The target was a NIPSNAP domain-containing protein from Fodinibius, or possibly one domain of it: MRSLYAALICVCVLLSYTGDAFAQEMEAKKMEGHTWHELVMVKFEAGMADSAMKIIDNHFMKAGMEMESDMPAPQIMRLRSGEWDLMMVWTMDSIEDMNWEMSPEDIKWWEQMVEQEGSEEKAIKLMRTFDDMISNSTSYLATSKQQTPSETMGDNRQQ

The starting design was a 63-residue minibinder: MEPPTARHALLDRVRRAVDDGDEDAIDRLTLQDLLAAMIFAFFFGGTISNDLFDLAYERLKAR

This is the structural model for those sequences.
Amino acid sequence: MRSLYAALICVCVLLSYTGDAFAQEMEAKKMEGHTWHELVMVKFEAGMADSAMKIIDNHFMKAGMEMESDMPAPQIMRLRSGEWDLMMVWTMDSIEDMNWEMSPEDIKWWEQMVEQEGSEEKAIKLMRTFDDMISNSTSYLATSKQQTPSETMGDNRQQ
Amino acid sequence: MEPPTARHALLDRVRRAVDDGDEDAIDRLTLQDLLAAMIFAFFFGGTISNDLFDLAYERLKAR
């Protein structure tokens, strides 16, 4: 009977001592190694696409080039098939970069728009003119895997 | 049900105030709220009503 007590005590001590080593650990883990994107799809009113692209290129993107920002310019693609006319891809390092009602970049961009157009009223009128050219738009929030230097260099496509 | 960010929530708030004709909510909208909604339409897609642009002109002229 006394040896049973000693054996039971040893097992309890071992279980308490080794319990952490055998416990399955679950850890909270944030997604890493991904870049965030907003994919904006636009359909223009019939015959408006060329005029709308001139506003984008000569006014909206011009203001974006003149402002100081760490955020990259959007990738802008004219779609040649399907139901949409234009895709814009906004890229950011973190979803938190989107969590502003009015971001520092929005303020800088708006200030440049007002300066280049000559007044807030004229800048708002240009935004209205552009909006009237859109028949439909939608957006998608997306992620992509970040390419590592080894993936890029490991291609051996240097011929 | 897709306001995944504060800017999407702002656009929804501005659009609802204008579309519903909620005069108390409209009176609380500032020029900055309306400008943010316009900028969001450019960056994130979506339509802006002419009533929102007219309201922005009113706020601008009142300054």

The site had a hydrophobic center, including target F60, W90, W109, W110, I124 and M127. Around it lay R128 and several acidic residues, among them E101, D106, E120 and D131. The binder covered it mainly with helices 3 and 4, while helix 1 met the target's M98 to E101 stretch. All structures were modelled and all binding effects predicted from them, with nothing measured.

The first step combined F43K and G46K. Binder F43, in helix 3, lay against target W90 and W109, and the backbone of loop residue G46 hydrogen-bonded to target S137. Predicted affinity increased, and both edits were kept. K43 preserved the contact and backbone hydrogen bond with W90 and added a salt bridge to target D106, while K46 only grazed the target. The new charge pair was the likelier cause, though this step did not separate the edits.

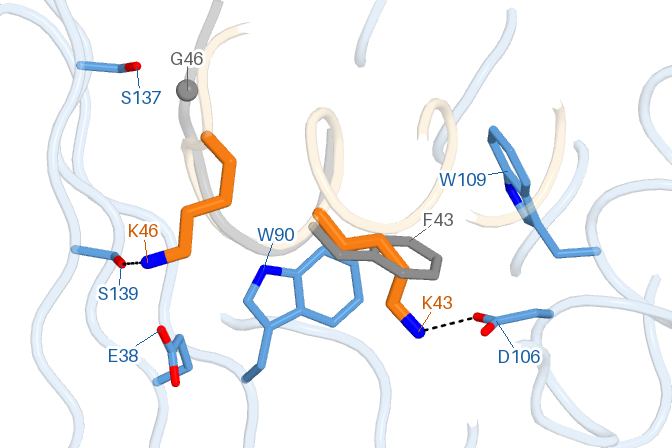
F43K and G46K, with old side chains gray, new ones orange, and target residues including W90, D106 and S137 blue. Throughout, dashed lines are the polar contacts of just the one model drawn; only those that persist from model to model count as bonds in the text.

Next came T5R, at a loop residue resting on target M98. The ranking was essentially unchanged, so T5 stayed. The arginine found no lasting partner, suggesting that the M98 contact mattered little.

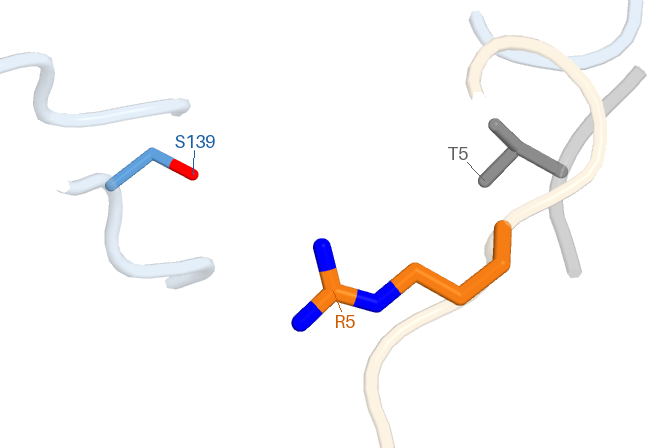
T5R near target S139, with the old binder overlaid on the new pose.

The third step paired R7S with F42Y. In helix 1, R7 bonded to target D106 and the backbone of M98 and W100; in helix 3, F42 sat among target F60, W109, M127 and F130. The pair came out ahead in the prediction and was carried forward. S7 hydrogen-bonded to the W100 backbone, and Y42 kept its neighbors while also reaching target W90. Either a fuller aromatic pocket or a better-seated helix 1 could explain the gain.

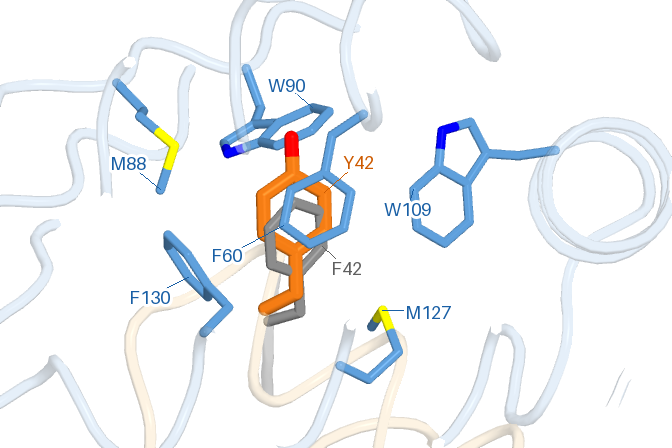
F42Y among target F60, W90, W109, M127 and F130.

L35K and I48N followed. L35, in helix 3, touched target W110 and I124, and loop residue I48 made a backbone hydrogen bond to target D131. This variant ranked worse than the best design so far and was dropped. K35 traded its hydrophobic contacts for a salt bridge to target E120, and N48 lost the backbone bond. The added charge pair apparently could not repay those losses.

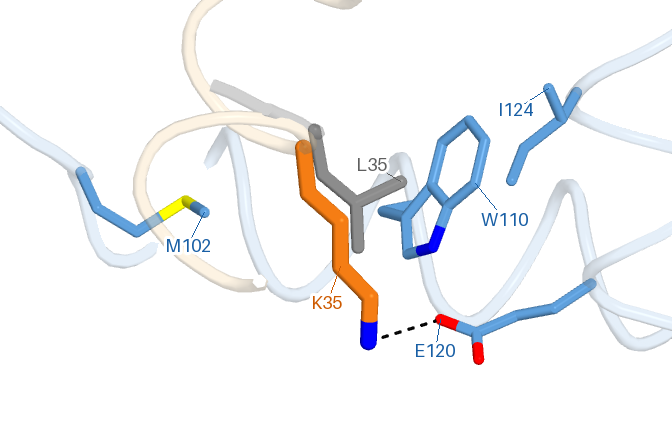
L35K beside target W110, E120 and I124.

A6H changed a helix 1 alanine that lay against target N99 and W100. Predicted affinity held level, and the edit was left behind. H6 merely brushed target M98, and binder T5 lost its contact there, again suggesting a forgiving edge.

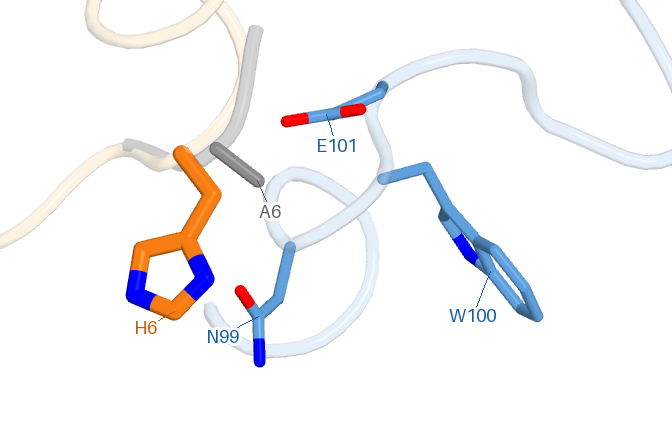
A6H with target N99, W100 and E101.

The sixth step made I39L and F53Y. I39, in helix 3, nestled among target M102, D106, W109 and W110, while F53, in helix 4, met target M127, R128 and D131. The result was roughly a tie, and neither edit was adopted. Both new residues kept those partners, as might be expected of conservative replacements. Y53 added a hydrogen bond to D131, but binder Y42 lost touch with W109.

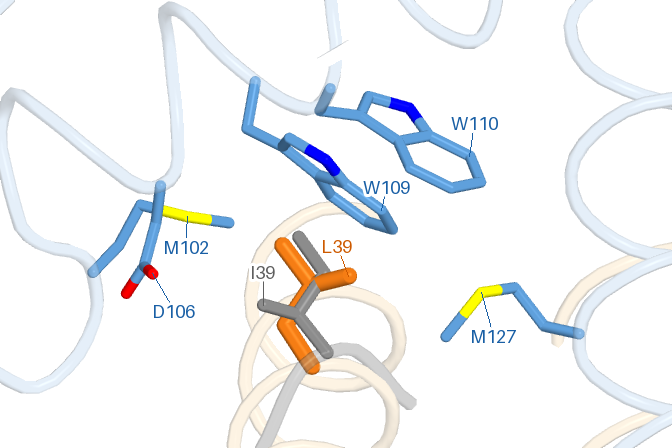
I39L amid target M102, D106, W109 and W110.

F44S removed a helix 3 ring that leaned on target E38. The modelled interface improved, making this the best design so far. S44 made only glancing contact with target V40 and S137, so new contacts did not explain the gain. Perhaps a bulky nonpolar ring had been poorly suited to its acidic neighbor.

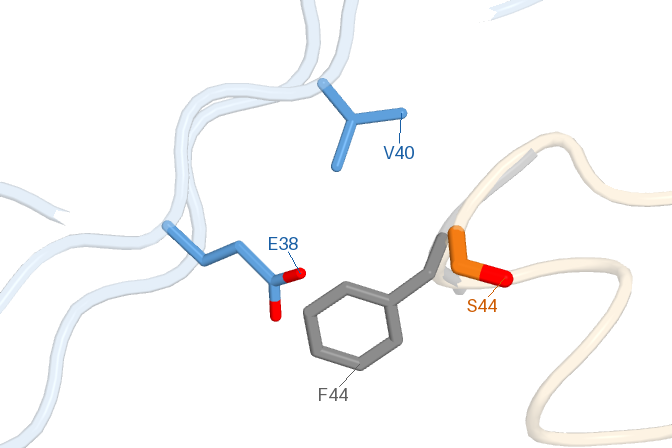
F44S near target E38 and V40.

Then K43F restored the starting residue in place of the lysine that touched target W90 and paired with D106. Predicted affinity decreased sharply, and K43 stayed. The phenylalanine kept W90 and regained target W109, but the salt bridge vanished, as did binder Y42's contact with W90. This single edit showed the lysine's value, probably as a partner for the acid beside the aromatic pocket.

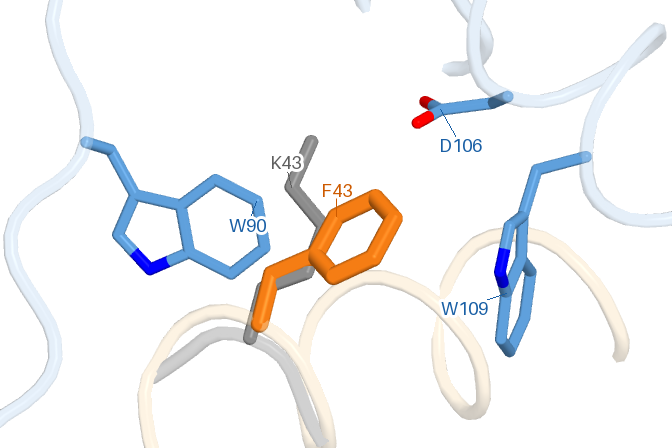
K43F with target W90, D106 and W109.

Q32E and I48V came next. Q32, in helix 3, scarcely reached target M102, and I48 held target D131 through its backbone. The ranking hardly moved, and the edits were set aside. E32 remained marginal, and V48 kept the backbone bond, which apparently did not require isoleucine. Binder R13 lost its salt bridge to target E101, perhaps offset by contacts gained elsewhere.

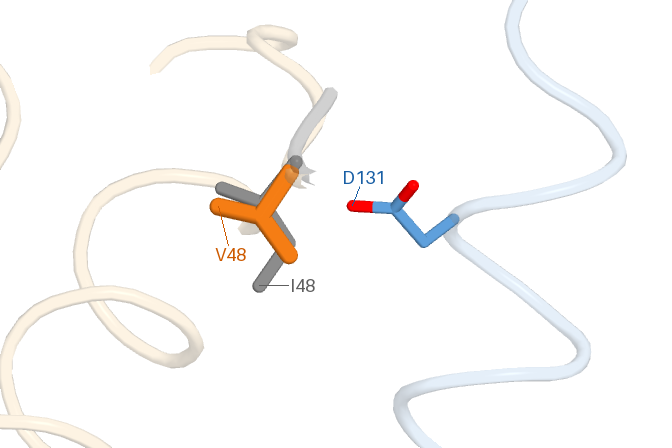
I48V beside target D131.

The tenth step joined K43V, at the lysine paired with target D106, to N50Y, at a helix 4 residue hydrogen-bonded to target R128. It came out behind in the prediction and was discarded. V43 still held target W90 but offered no charge, while Y50 stayed against R128 and bonded to target D132 instead. Losing the salt bridge fitted the K43F result, although N50Y may have contributed.

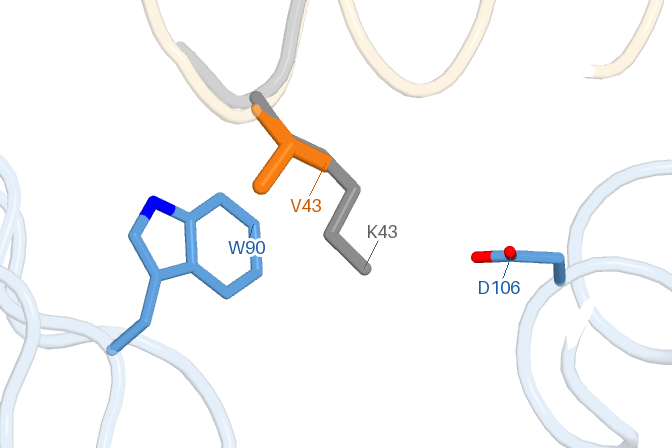
K43V next to target W90 and D106.

M38W and F53W enlarged two side chains. M38, in helix 3, touched target I124, and F53 spanned target M127, R128 and D131. The modelled interface deteriorated greatly, so neither edit was kept. W38 made only faint contact, and W53 lay against I124 and R128, away from M127 and D131. One or both rings were probably too large for the space along this target helix.

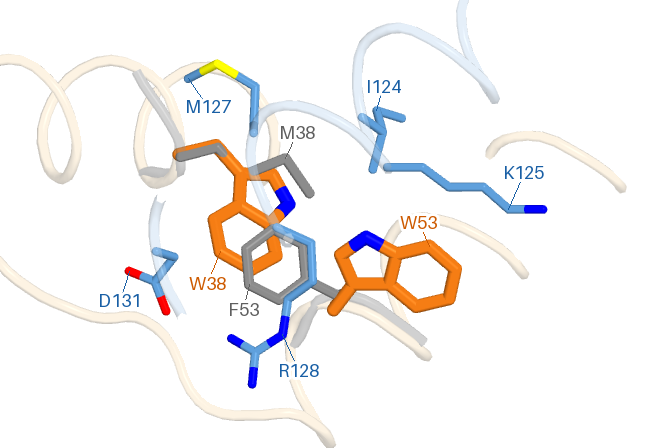
M38W and F53W along target I124, M127, R128 and D131.

S7R and M38R then replaced the serine bonded to the target's W100 backbone and the methionine against target I124. The variant ranked far worse and was rejected. R7 formed a salt bridge with target E38, and R38 with target D131, but the old contacts disappeared and binder I39 lost target D106. Even on this acidic site, new charge pairs seemed a poor substitute for the existing fit.

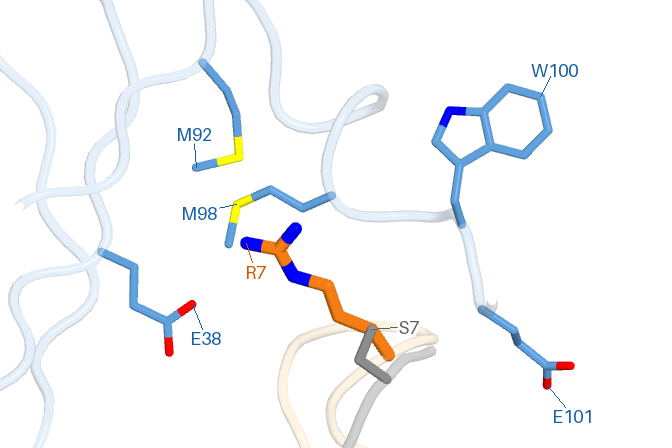
S7R near target E38, M98 and W100.

The next step combined L10M, where helix 1 touched target E101, with D54T, where helix 4 formed a salt bridge to target R128. Predicted affinity was about the same, and the best design so far stood. M10 kept the E101 contact, while T54 hardly reached R128, suggesting that this salt bridge was dispensable.

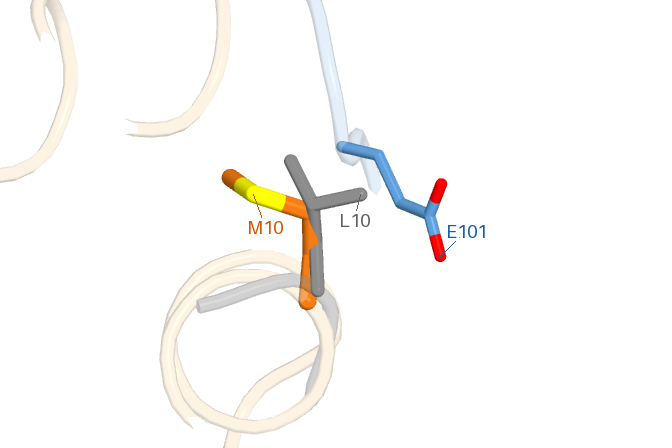
L10M beside target E101.

F53L, alone, removed the ring lying across target M127, R128 and D131. The edit was expected to reduce affinity and was not retained. Of those partners, leucine kept only R128. Together with the tyrosine and tryptophan variants, this suggested that a six-membered aromatic ring best matched the surface.

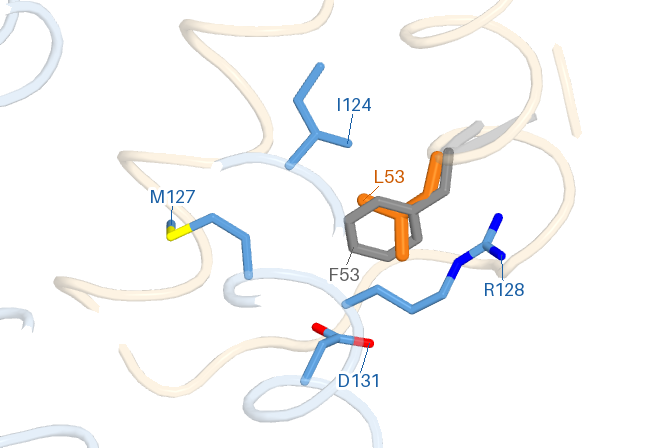
F53L with target M127, R128 and D131.

A6L returned to the alanine beside target N99 and W100. The prediction showed no real change, so A6 remained. Leucine kept both neighbors and made a backbone hydrogen bond to N99. As with histidine, extra bulk seemed to earn nothing here.

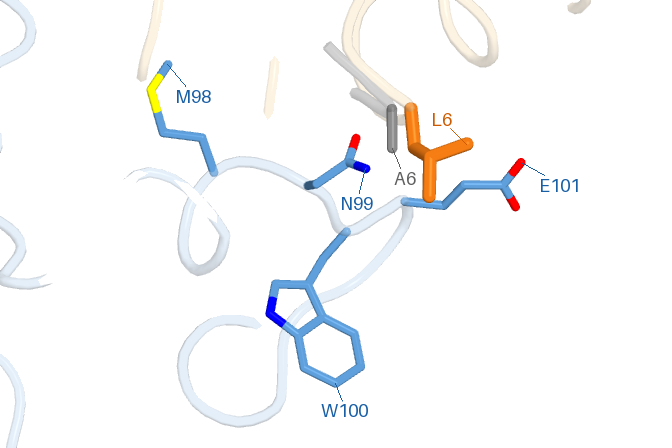
A6L alongside target M98, N99, W100 and E101.

L35W and G45S altered the leucine against target W110 and I124 and a loop glycine whose backbone bonded to target S137. The pair fell far behind in the prediction and was dropped. W35 left its hydrophobic partners for target E120, S45 kept the bond and touched target V42, and binder F53 lost target M127 and D131. Added bulk at either position may have unseated helix 4.

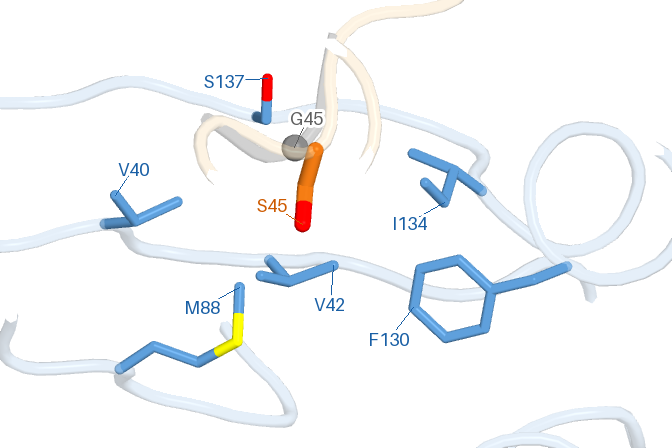
G45S among target V40, V42, I134 and S137.

The best design overall came from the seventh step, carried R7S, F42Y, F43K, F44S and G46K, and ranked far better than the start: MEPPTASHALLDRVRRAVDDGDEDAIDRLTLQDLLAAMIFAYKSGKTISNDLFDLAYERLKAR

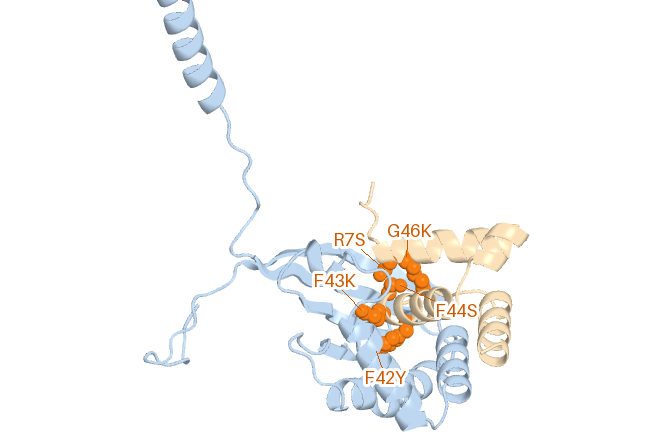
The final complex, with the target pale blue, the binder pale orange, and side chains that differ from the start as orange spheres.

So what did this target want? The predictions favored a closely fitted hydrophobic core on the binder: medium-sized nonpolar side chains at 35, 38 and 39, an aromatic ring such as tyrosine at 42, and phenylalanine or tyrosine at 53. The clearest preference was for lysine at 43, touching target W90 while pairing with D106. Small, polar serine was favored at 44, and possibly at 7, where it arrived together with Y42. Backbone hydrogen bonds from binder 45 and 48 tied the loop to target S137 and D131, while binder positions 5, 6, 10, 32 and 54 tolerated the edits tried.

The predictions argued against removing the charge at binder 43 or the ring at 53. On the less certain evidence of paired edits, they also disfavored tryptophan at 35, 38 or 53, and giving up the hydrophobic contacts at 35 or 38 for a salt bridge.